# Reading a nanobody's interface with a phage connector protein

The target is a bacterial phage gp6-like head-tail connector protein: MSLKITMTLEEMKLFLRVENDLEDALIQNLKKTASNEAERFLNTDFSTTDETGNVIENEAPDEVKLWVLNRMAQLYENRGQVPPPDFSMIQHLRVYPFDGDFGQPEECTDEDW

The starting binder is a nanobody: QVQLQESGGGLVQPGGSLRLSCAASGSISSYYAMGWYRQAPGKQREPVAISLSPTFGLYAEPVKGRFTISRDNAQNKVYLQMNSLKPEDTAVYYCWLRRFANFEDSWGQGTQVTVSS

The two are predicted to dock like this:
Amino acid sequence: MSLKITMTLEEMKLFLRVENDLEDALIQNLKKTASNEAERFLNTDFSTTDETGNVIENEAPDEVKLWVLNRMAQLYENRGQVPPPDFSMIQHLRVYPFDGDFGQPEECTDEDW
Amino acid sequence: QVQLQESGGGLVQPGGSLRLSCAASGSISSYYAMGWYRQAPGKQREPVAISLSPTFGLYAEPVKGRFTISRDNAQNKVYLQMNSLKPEDTAVYYCWLRRFANFEDSWGQGTQVTVSS
């Protein structure tokens, strides 16, 4: 879980039309849940590396942020019967979908074993 | 847009190994995804091994456990180590990078890998 989406609690509450502080922890958990769904679909967290090989965490594209907000609203409104996610608006950002059954991601760096 | 040049292809017997190299004409620092595709005669280009982030990636099922993607940021190179090669791996192999700023793809010219007795 490394997708970087910067949103304040106030921004999220405005989008969700929440006017109280009673559900702050829930809203943060919904952000985490929706962000994880997006990351699993996208197969990337948009990280790059600098010239010395250090990881740079980049802010996710605006379309991903909007997708996460929309999914949070869906999760918030439908707590007992959540529909499956619709990834169509962020599909063009997906780092390849392989055909067939590809399991969990594997290490792909020069790190030794 | 960087220029990509593959090398390391060739003719090898089944069970052999090859290491493909992709040299970028500039820094790979602005790319968030990179990897290798292949195209066999009469088939569509397909992904082989993709770095999904600096720390992990995916492998096509037919190559899992046999192929390993890696990179060298200091030299702006991406590698594909291919072990236990099979005739089915015969294809032109292409290096691929995707740029973070605009999500555009860069492709190499390709290098031929032929696995035959």
């Amino acid at each position: 879980m490394s997708l970087k989406i910067t949103m304040t609690l106030e921004e999220m509450k405005l989008f969700l039309r929440v006017e109280n502080d009673l559900e702050d922890a829930l809203i943060q958990n919904l952000k985490k849940t929706a962000s994880n769904e997006a990351e699993r679909f996208l197969n990337t967290d948009f990280s790059t590396t600098d010239e010395t090989g250090n990881v740079i965490e980049n802010e996710a594209p605006d379309e991903v942020k909007l997708w996460v907000l929309n999914r949070m609203a869906q999760l918030y409104e439908n707590r007992g019967q959540v529909p499956p996610p619709d990834f169509s608006m962020i599909q063009h950002l997906r780092v390849y979908p392989f055909d067939g059954d590809f399991g969990q991601p594997e290490e792909c760096t020069d790190e030794d074993w | 847009q960087v220029q990509l040049q593959e090398s390391g292809g060739g003719l090898v017997q089944p069970g052999g190994s090859l290491r493909l190299s992709c040299a970028a004409s500039g820094s790979i620092s602005s790319y968030y995804a990179m990897g290798w595709y292949r195209q066999a005669p009469g088939k569509q280009r397909e992904p082989v091994a993709i770095s999904l982030s600096p720390t992990f990636g995916l492998y096509a099922e037919p190559v899992k456990g046999r192929f390993t993607i890696s990179r060298d940021n200091a030299q702006n190179k991406v590698y594909l180590q291919m072990n236990s090669l099979k005739p089915e791996d015969t294809a032109v192999y292409y290096c691929w990078l995707r740029r973070f700023a605009n999500f555009e793809d860069s492709w190499g010219q390709g290098t031929q890998v032929t696995v035959s007795s």

The site centres on the target's Asn43 to Thr49 and Leu93 to Val95, which offer exposed backbone alongside the nonpolar side chains of Phe46, Leu93 and Val95. All three binder loops (CDRs) reach the target, as does some framework. Numbering runs sequentially along each chain rather than following an antibody scheme. Every structure and ranking here is a computed prediction, and no affinity has been measured.

## The CDR1 and CDR3 loops

Q: What does Y31K, in CDR1, do to the starting design?

A: The variant ranks far worse, with no reliable pose. Tyr31 only grazes target Ser47 and Thr48, so its contacts do not explain so large a drop.

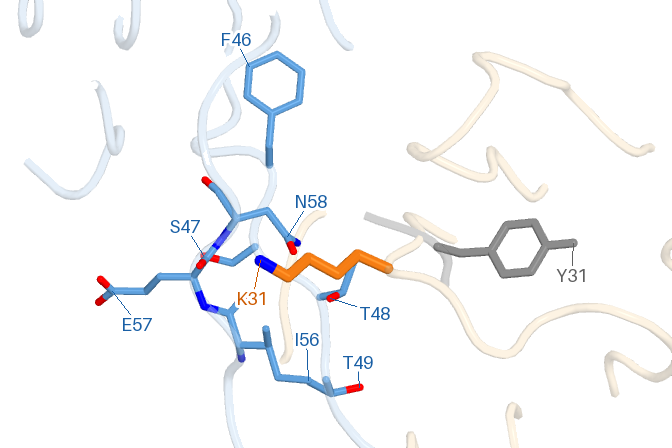
Y31K near target Ser47 and Thr48, with the old side chain gray, the new one orange and target residues blue. The close-ups each come from a single predicted structure, whose polar contacts are dashed; some don't hold up in repeat predictions, and the text doesn't count them.

Q: What about F100Y, in CDR3?

A: The modelled interface improves, and this becomes the working design. The ring still lies against target Phe46 and Asn58, and Tyr100 adds a hydrogen bond to the backbone of target Glu59. The new hydroxyl probably anchors the loop, although the binder also moves and gives up some CDR2 packing.

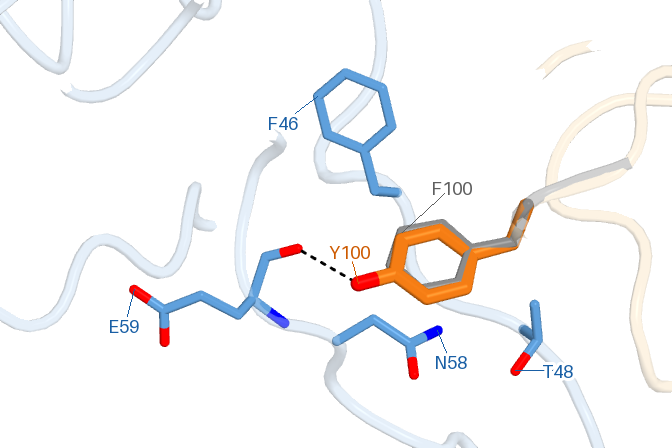
F100Y with target Phe46, Asn58 and Glu59.

Q: How do Y32S in CDR1 and L58V and Y59W in CDR2 fare together?

A: They rank worse and are dropped. Ser32 keeps target Phe46 but loses Thr44. Val58 trades target Asn43 for Phe98, Phe102 and Pro105, while Trp59 newly reaches target Glu106. Contacts near the target's tail apparently fail to offset losses at the centre, but no single mutation can be blamed.

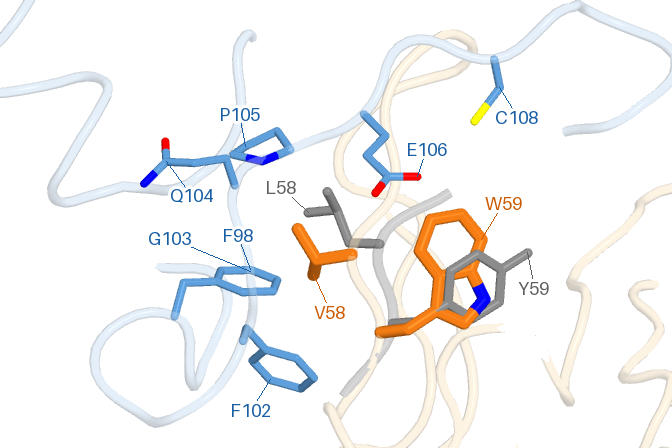
L58V and Y59W with target Phe98, Phe102, Pro105 and Glu106.

Q: What follows from L52A in CDR2 with Y100G and F103L in CDR3?

A: The modelled interface deteriorates sharply, leaving no dependable pose. Leu52 had touched target Met1, while Tyr100 and Phe103 both covered target Phe46. Removing both rings is a plausible cause, though the mutations are not separated here.

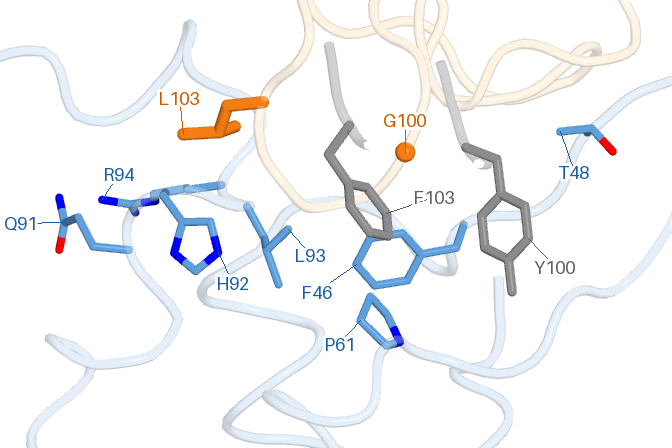
Y100G and F103L with target Phe46, Pro61 and Leu93.

## CDR2 and its surroundings

Q: And L52A alone?

A: It ranks better and joins the working design. Where leucine touched target Met1, Ala52 rests on target Val95 and its backbone hydrogen-bonds to target Thr44. A smaller side chain probably lets the main chain approach. This also points to the CDR3 mutations as the previous variant's problem.

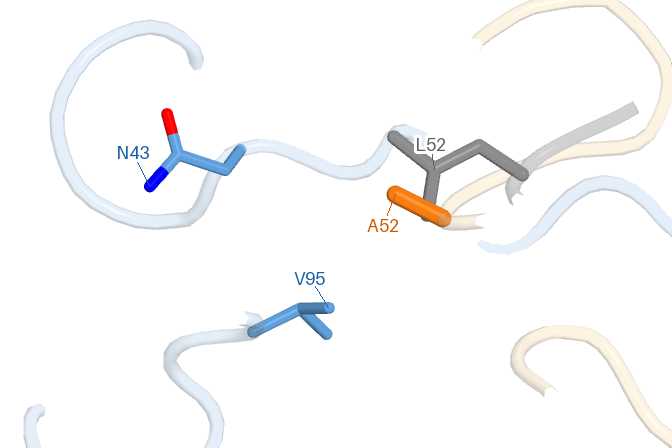
L52A with target Asn43 and Val95.

Q: How does F56Y, in CDR2, compare?

A: The ranking is essentially unchanged, so Phe56 stays. Phenylalanine touches target Met1, Phe102 and Pro105, whereas tyrosine keeps only Pro105. Those peripheral contacts seem to count for little in this pose.

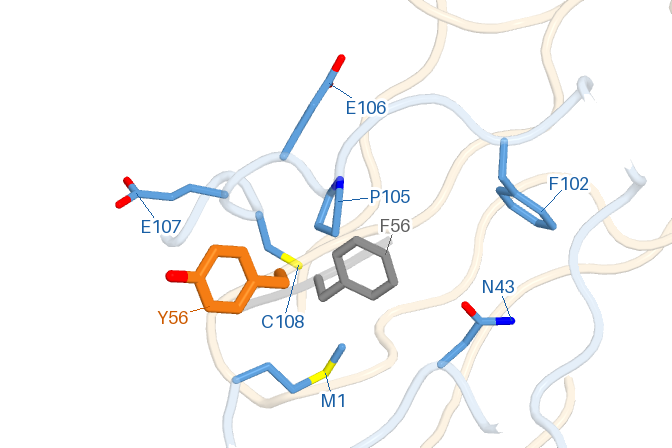
F56Y with target Met1, Phe102 and Pro105.

Q: What happens with I50V, at the start of CDR2?

A: The modelled interface holds level, and Ile50 is retained. Both branched side chains lie against target Tyr96, so the extra carbon appears dispensable. A salt bridge forms between binder Lys64 and target Glu106 without evident benefit.

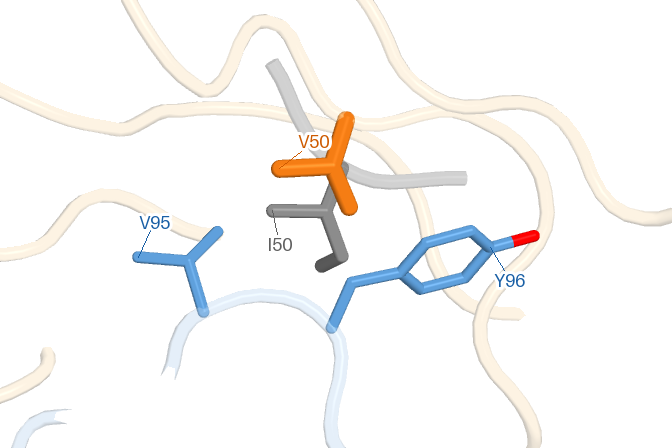
I50V with target Val95 and Tyr96.

Q: What of S53G, T55K and G57T together, all in CDR2?

A: The variant ranks better, and all three are carried forward. Gly53 brushes target Ser47 as well as Asp45, Lys55 skims target Met1 and Ser2 instead of Val55, and Thr57 loses glycine's faint contact with target Pro105.

The larger changes involve their neighbours. Binder Ala52 settles on target Thr44 and binder Phe56 on target Glu39 and Asn43, while binder Pro54 leaves target Ser47 to Thr49. This suggests a reseated loop, without showing which mutation is responsible.

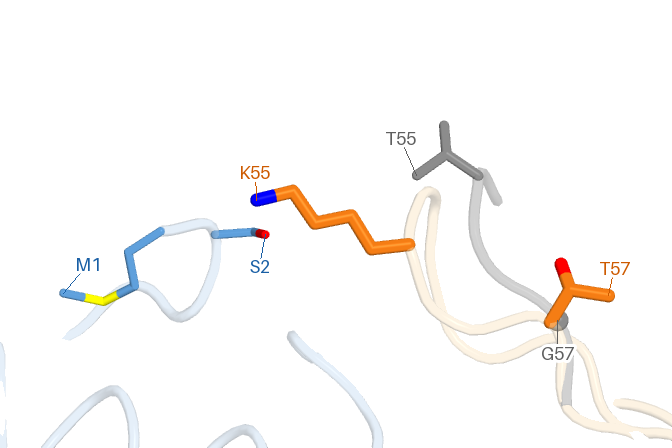
T55K and G57T with target Met1 and Ser2.

## Across the binding face

Q: What is the effect of A101S, in CDR3?

A: It ranks about the same and is not kept. The binder moves, but neither residue holds a steady contact with the target, so the hydroxyl presumably has nothing to gain.

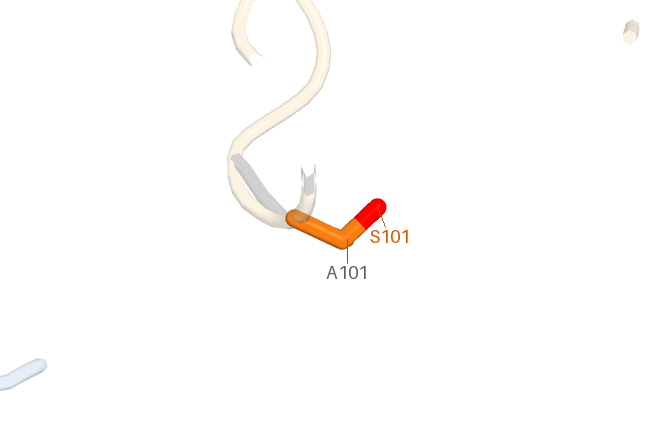
A101S, with no target residue near enough to be drawn.

Q: How does L58V do by itself in CDR2?

A: The modelled interface deteriorates, so Leu58 remains. Valine exchanges target Asn43 for Tyr96 and Phe102, while binder Ile50 loses target Val95 and binder Asn73 loses its packing on target Thr49. Both Val58 variants give up Asn43, suggesting that leucine's reach helps position the binder.

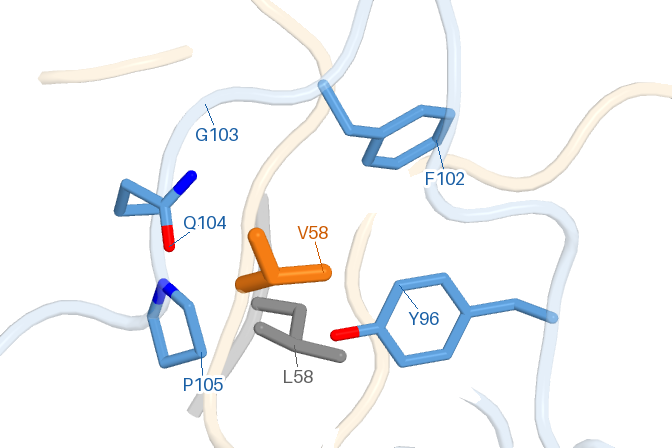
L58V with target Tyr96, Phe102 and Pro105.

Q: What comes of F56N and L58W in CDR2 with R98D in CDR3?

A: This variant ranks far worse and finds no credible pose. It replaces the ring lying over target Glu39 and Asn43 to Asp45, enlarges the leucine on target Asn43, and removes the arginine that hydrogen-bonds to the backbone of target Arg94. Any of these could be responsible.

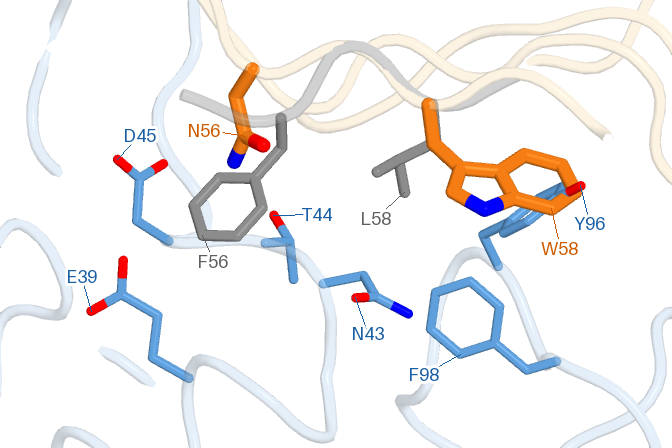
F56N and L58W with target Glu39, Asn43, Thr44 and Asp45.

Q: What does F103Y do in CDR3?

A: The ranking barely moves, and Phe103 stays. Either ring fits against target Phe46, Pro61 and Leu93. This patch seems to need the nonpolar ring, and unlike at position 100, the hydroxyl gains no hydrogen bond.

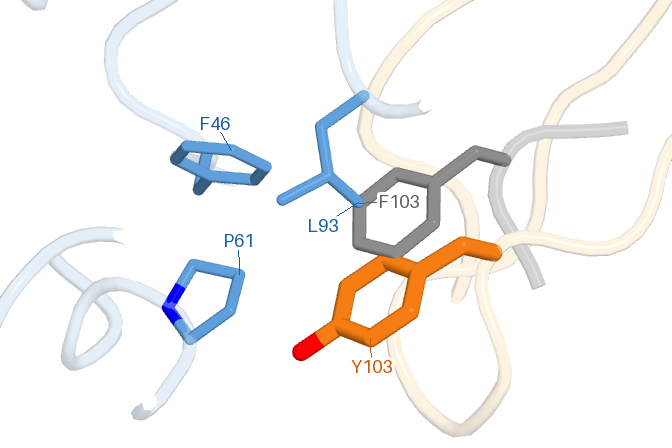
F103Y with target Phe46, Pro61 and Leu93.

Q: Where does S30P, in CDR1, leave the design?

A: It ranks far worse and is discarded. Proline presses on target Thr48, which serine only grazed, but binder Ser29 and Asn73 lose their hydrogen bonds to the backbone of target Thr49. Binder Ala52 also loses its packing on target Thr44. Proline's rigid backbone may pull these anchors out of alignment.

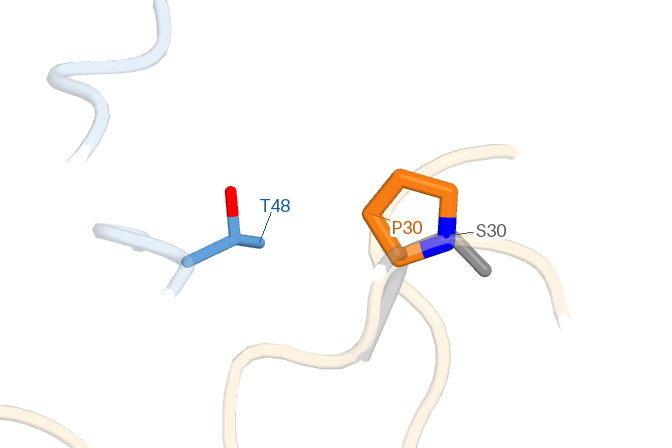
S30P with target Thr48.

Q: What about R98Y, in CDR3?

A: The modelled interface deteriorates severely, with no trustworthy pose. Arg98 hydrogen-bonds to the backbone of target Arg94. Tyrosine can also donate a hydrogen bond, but its stiff ring probably cannot reproduce the geometry of arginine's long, flexible side chain.

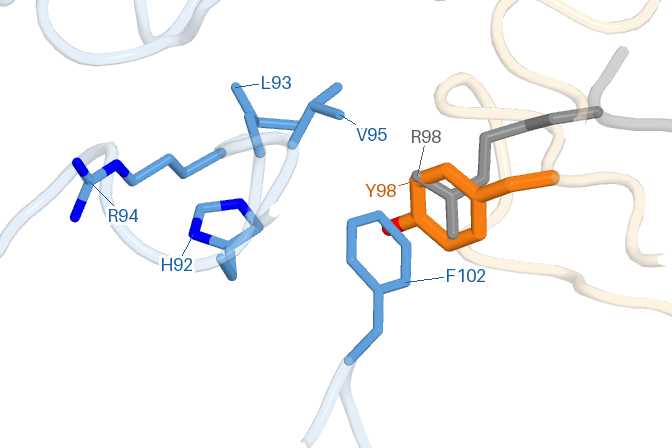
R98Y with target His92, Leu93, Arg94 and Val95.

Q: What happens when K55T restores the original CDR2 residue?

A: The variant ranks worse, so Lys55 is kept. Threonine has no lasting target contact, but lysine only skims target Met1 and Ser2, which hardly explains the difference. Its positive charge may suit this acidic target, although no salt bridge supports that idea.

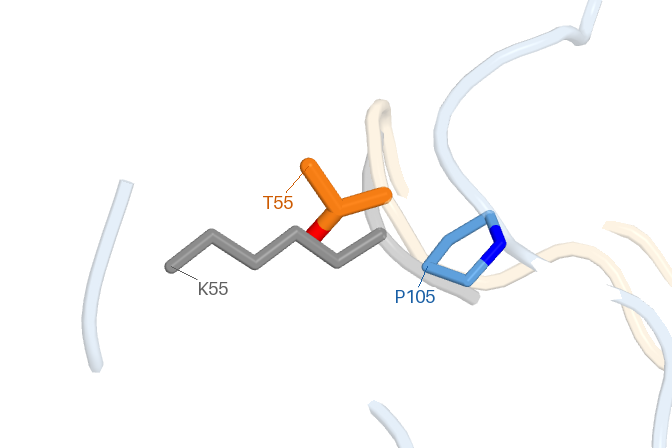
K55T with target Pro105.

Q: How does R98H fare in CDR3?

A: It ranks far worse, and no convincing pose emerges. Histidine is shorter than arginine and mostly uncharged, so it probably cannot maintain the bond to the backbone of target Arg94. Together with the tyrosine result, this suggests that reach and charge matter beyond simply having a donor.

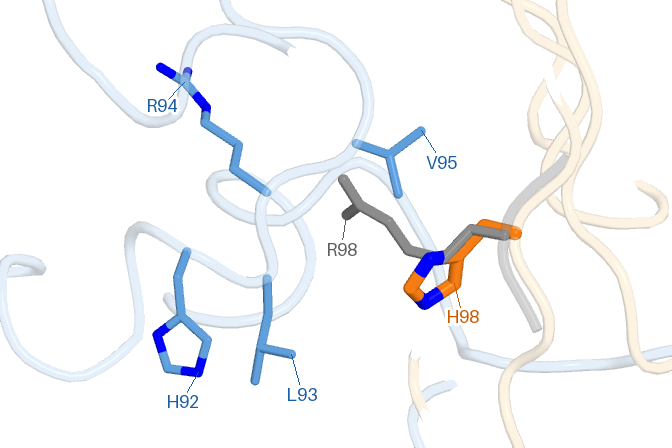
R98H with target His92, Leu93, Arg94 and Val95.

Q: What does Y32R bring to CDR1?

A: A large deterioration of the modelled interface follows, without a reliable pose. Tyr32 lies against target Thr44 and Phe46. Arginine puts a flexible, charged group there, which is likely a poor substitute for a flat ring.

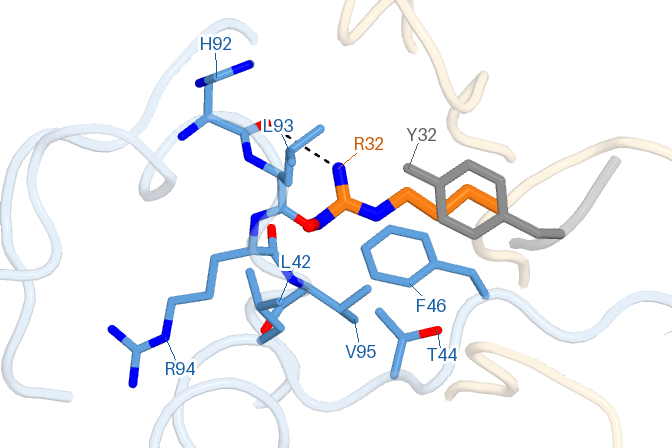
Y32R with target Thr44, Phe46 and Leu93.

Q: What happens when G53S restores the original CDR2 residue?

A: It ranks worse, and Gly53 stays. Serine itself only brushes target Thr44 and Asp45, but the loop slides back. Binder Pro54 returns to target Ser47 through Thr49, while packing is lost between binder Ile50 and target Val95, binder Ala52 and target Thr44, and binder Phe56 and target Glu39. Glycine's small size or backbone freedom probably permits the better seating.

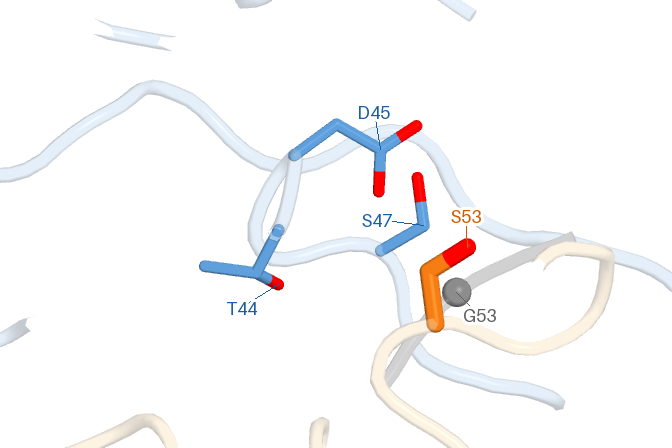
G53S with target Thr44, Asp45 and Ser47.

## The whole interface

The best design carries L52A, S53G, T55K, G57T and F100Y. It ranks far better than the start, and its interface is predicted with confidence.

Its sequence is: QVQLQESGGGLVQPGGSLRLSCAASGSISSYYAMGWYRQAPGKQREPVAISAGPKFTLYAEPVKGRFTISRDNAQNKVYLQMNSLKPEDTAVYYCWLRRYANFEDSWGQGTQVTVSS

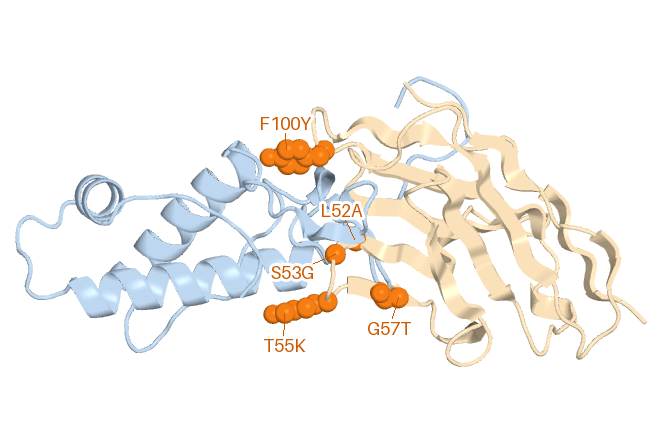
The final complex, with the target pale blue, the binder pale orange and side chains that differ from the start as orange spheres.

What does this target want from a binder? The predictions favor aromatic rings around target Phe46: binder Tyr32, Tyr100 and either phenylalanine or tyrosine at 103. They also favor hydrogen bonds to the target's backbone, from binder Arg98 to Arg94, from binder Tyr100 to Glu59, and from binder Ser29 and Asn73 to Thr49. Binder Arg71 also hydrogen-bonds to that threonine.

In CDR2, they favor small residues at 52 and 53, which seem to seat the loop against target Thr44 and Val95, with Phe56 and Leu58 covering target Asn43. Lysine is preferred to threonine at 55 for unclear reasons, and Thr57 is never tested alone. The conservative swaps tried at 50 and 101 make little difference.

The predictions argue against replacing Arg98, putting proline at 30, introducing positive charge at 31 or 32, or shortening Leu58. New contacts toward the target's tail do not appear to repay losses at the centre of the site.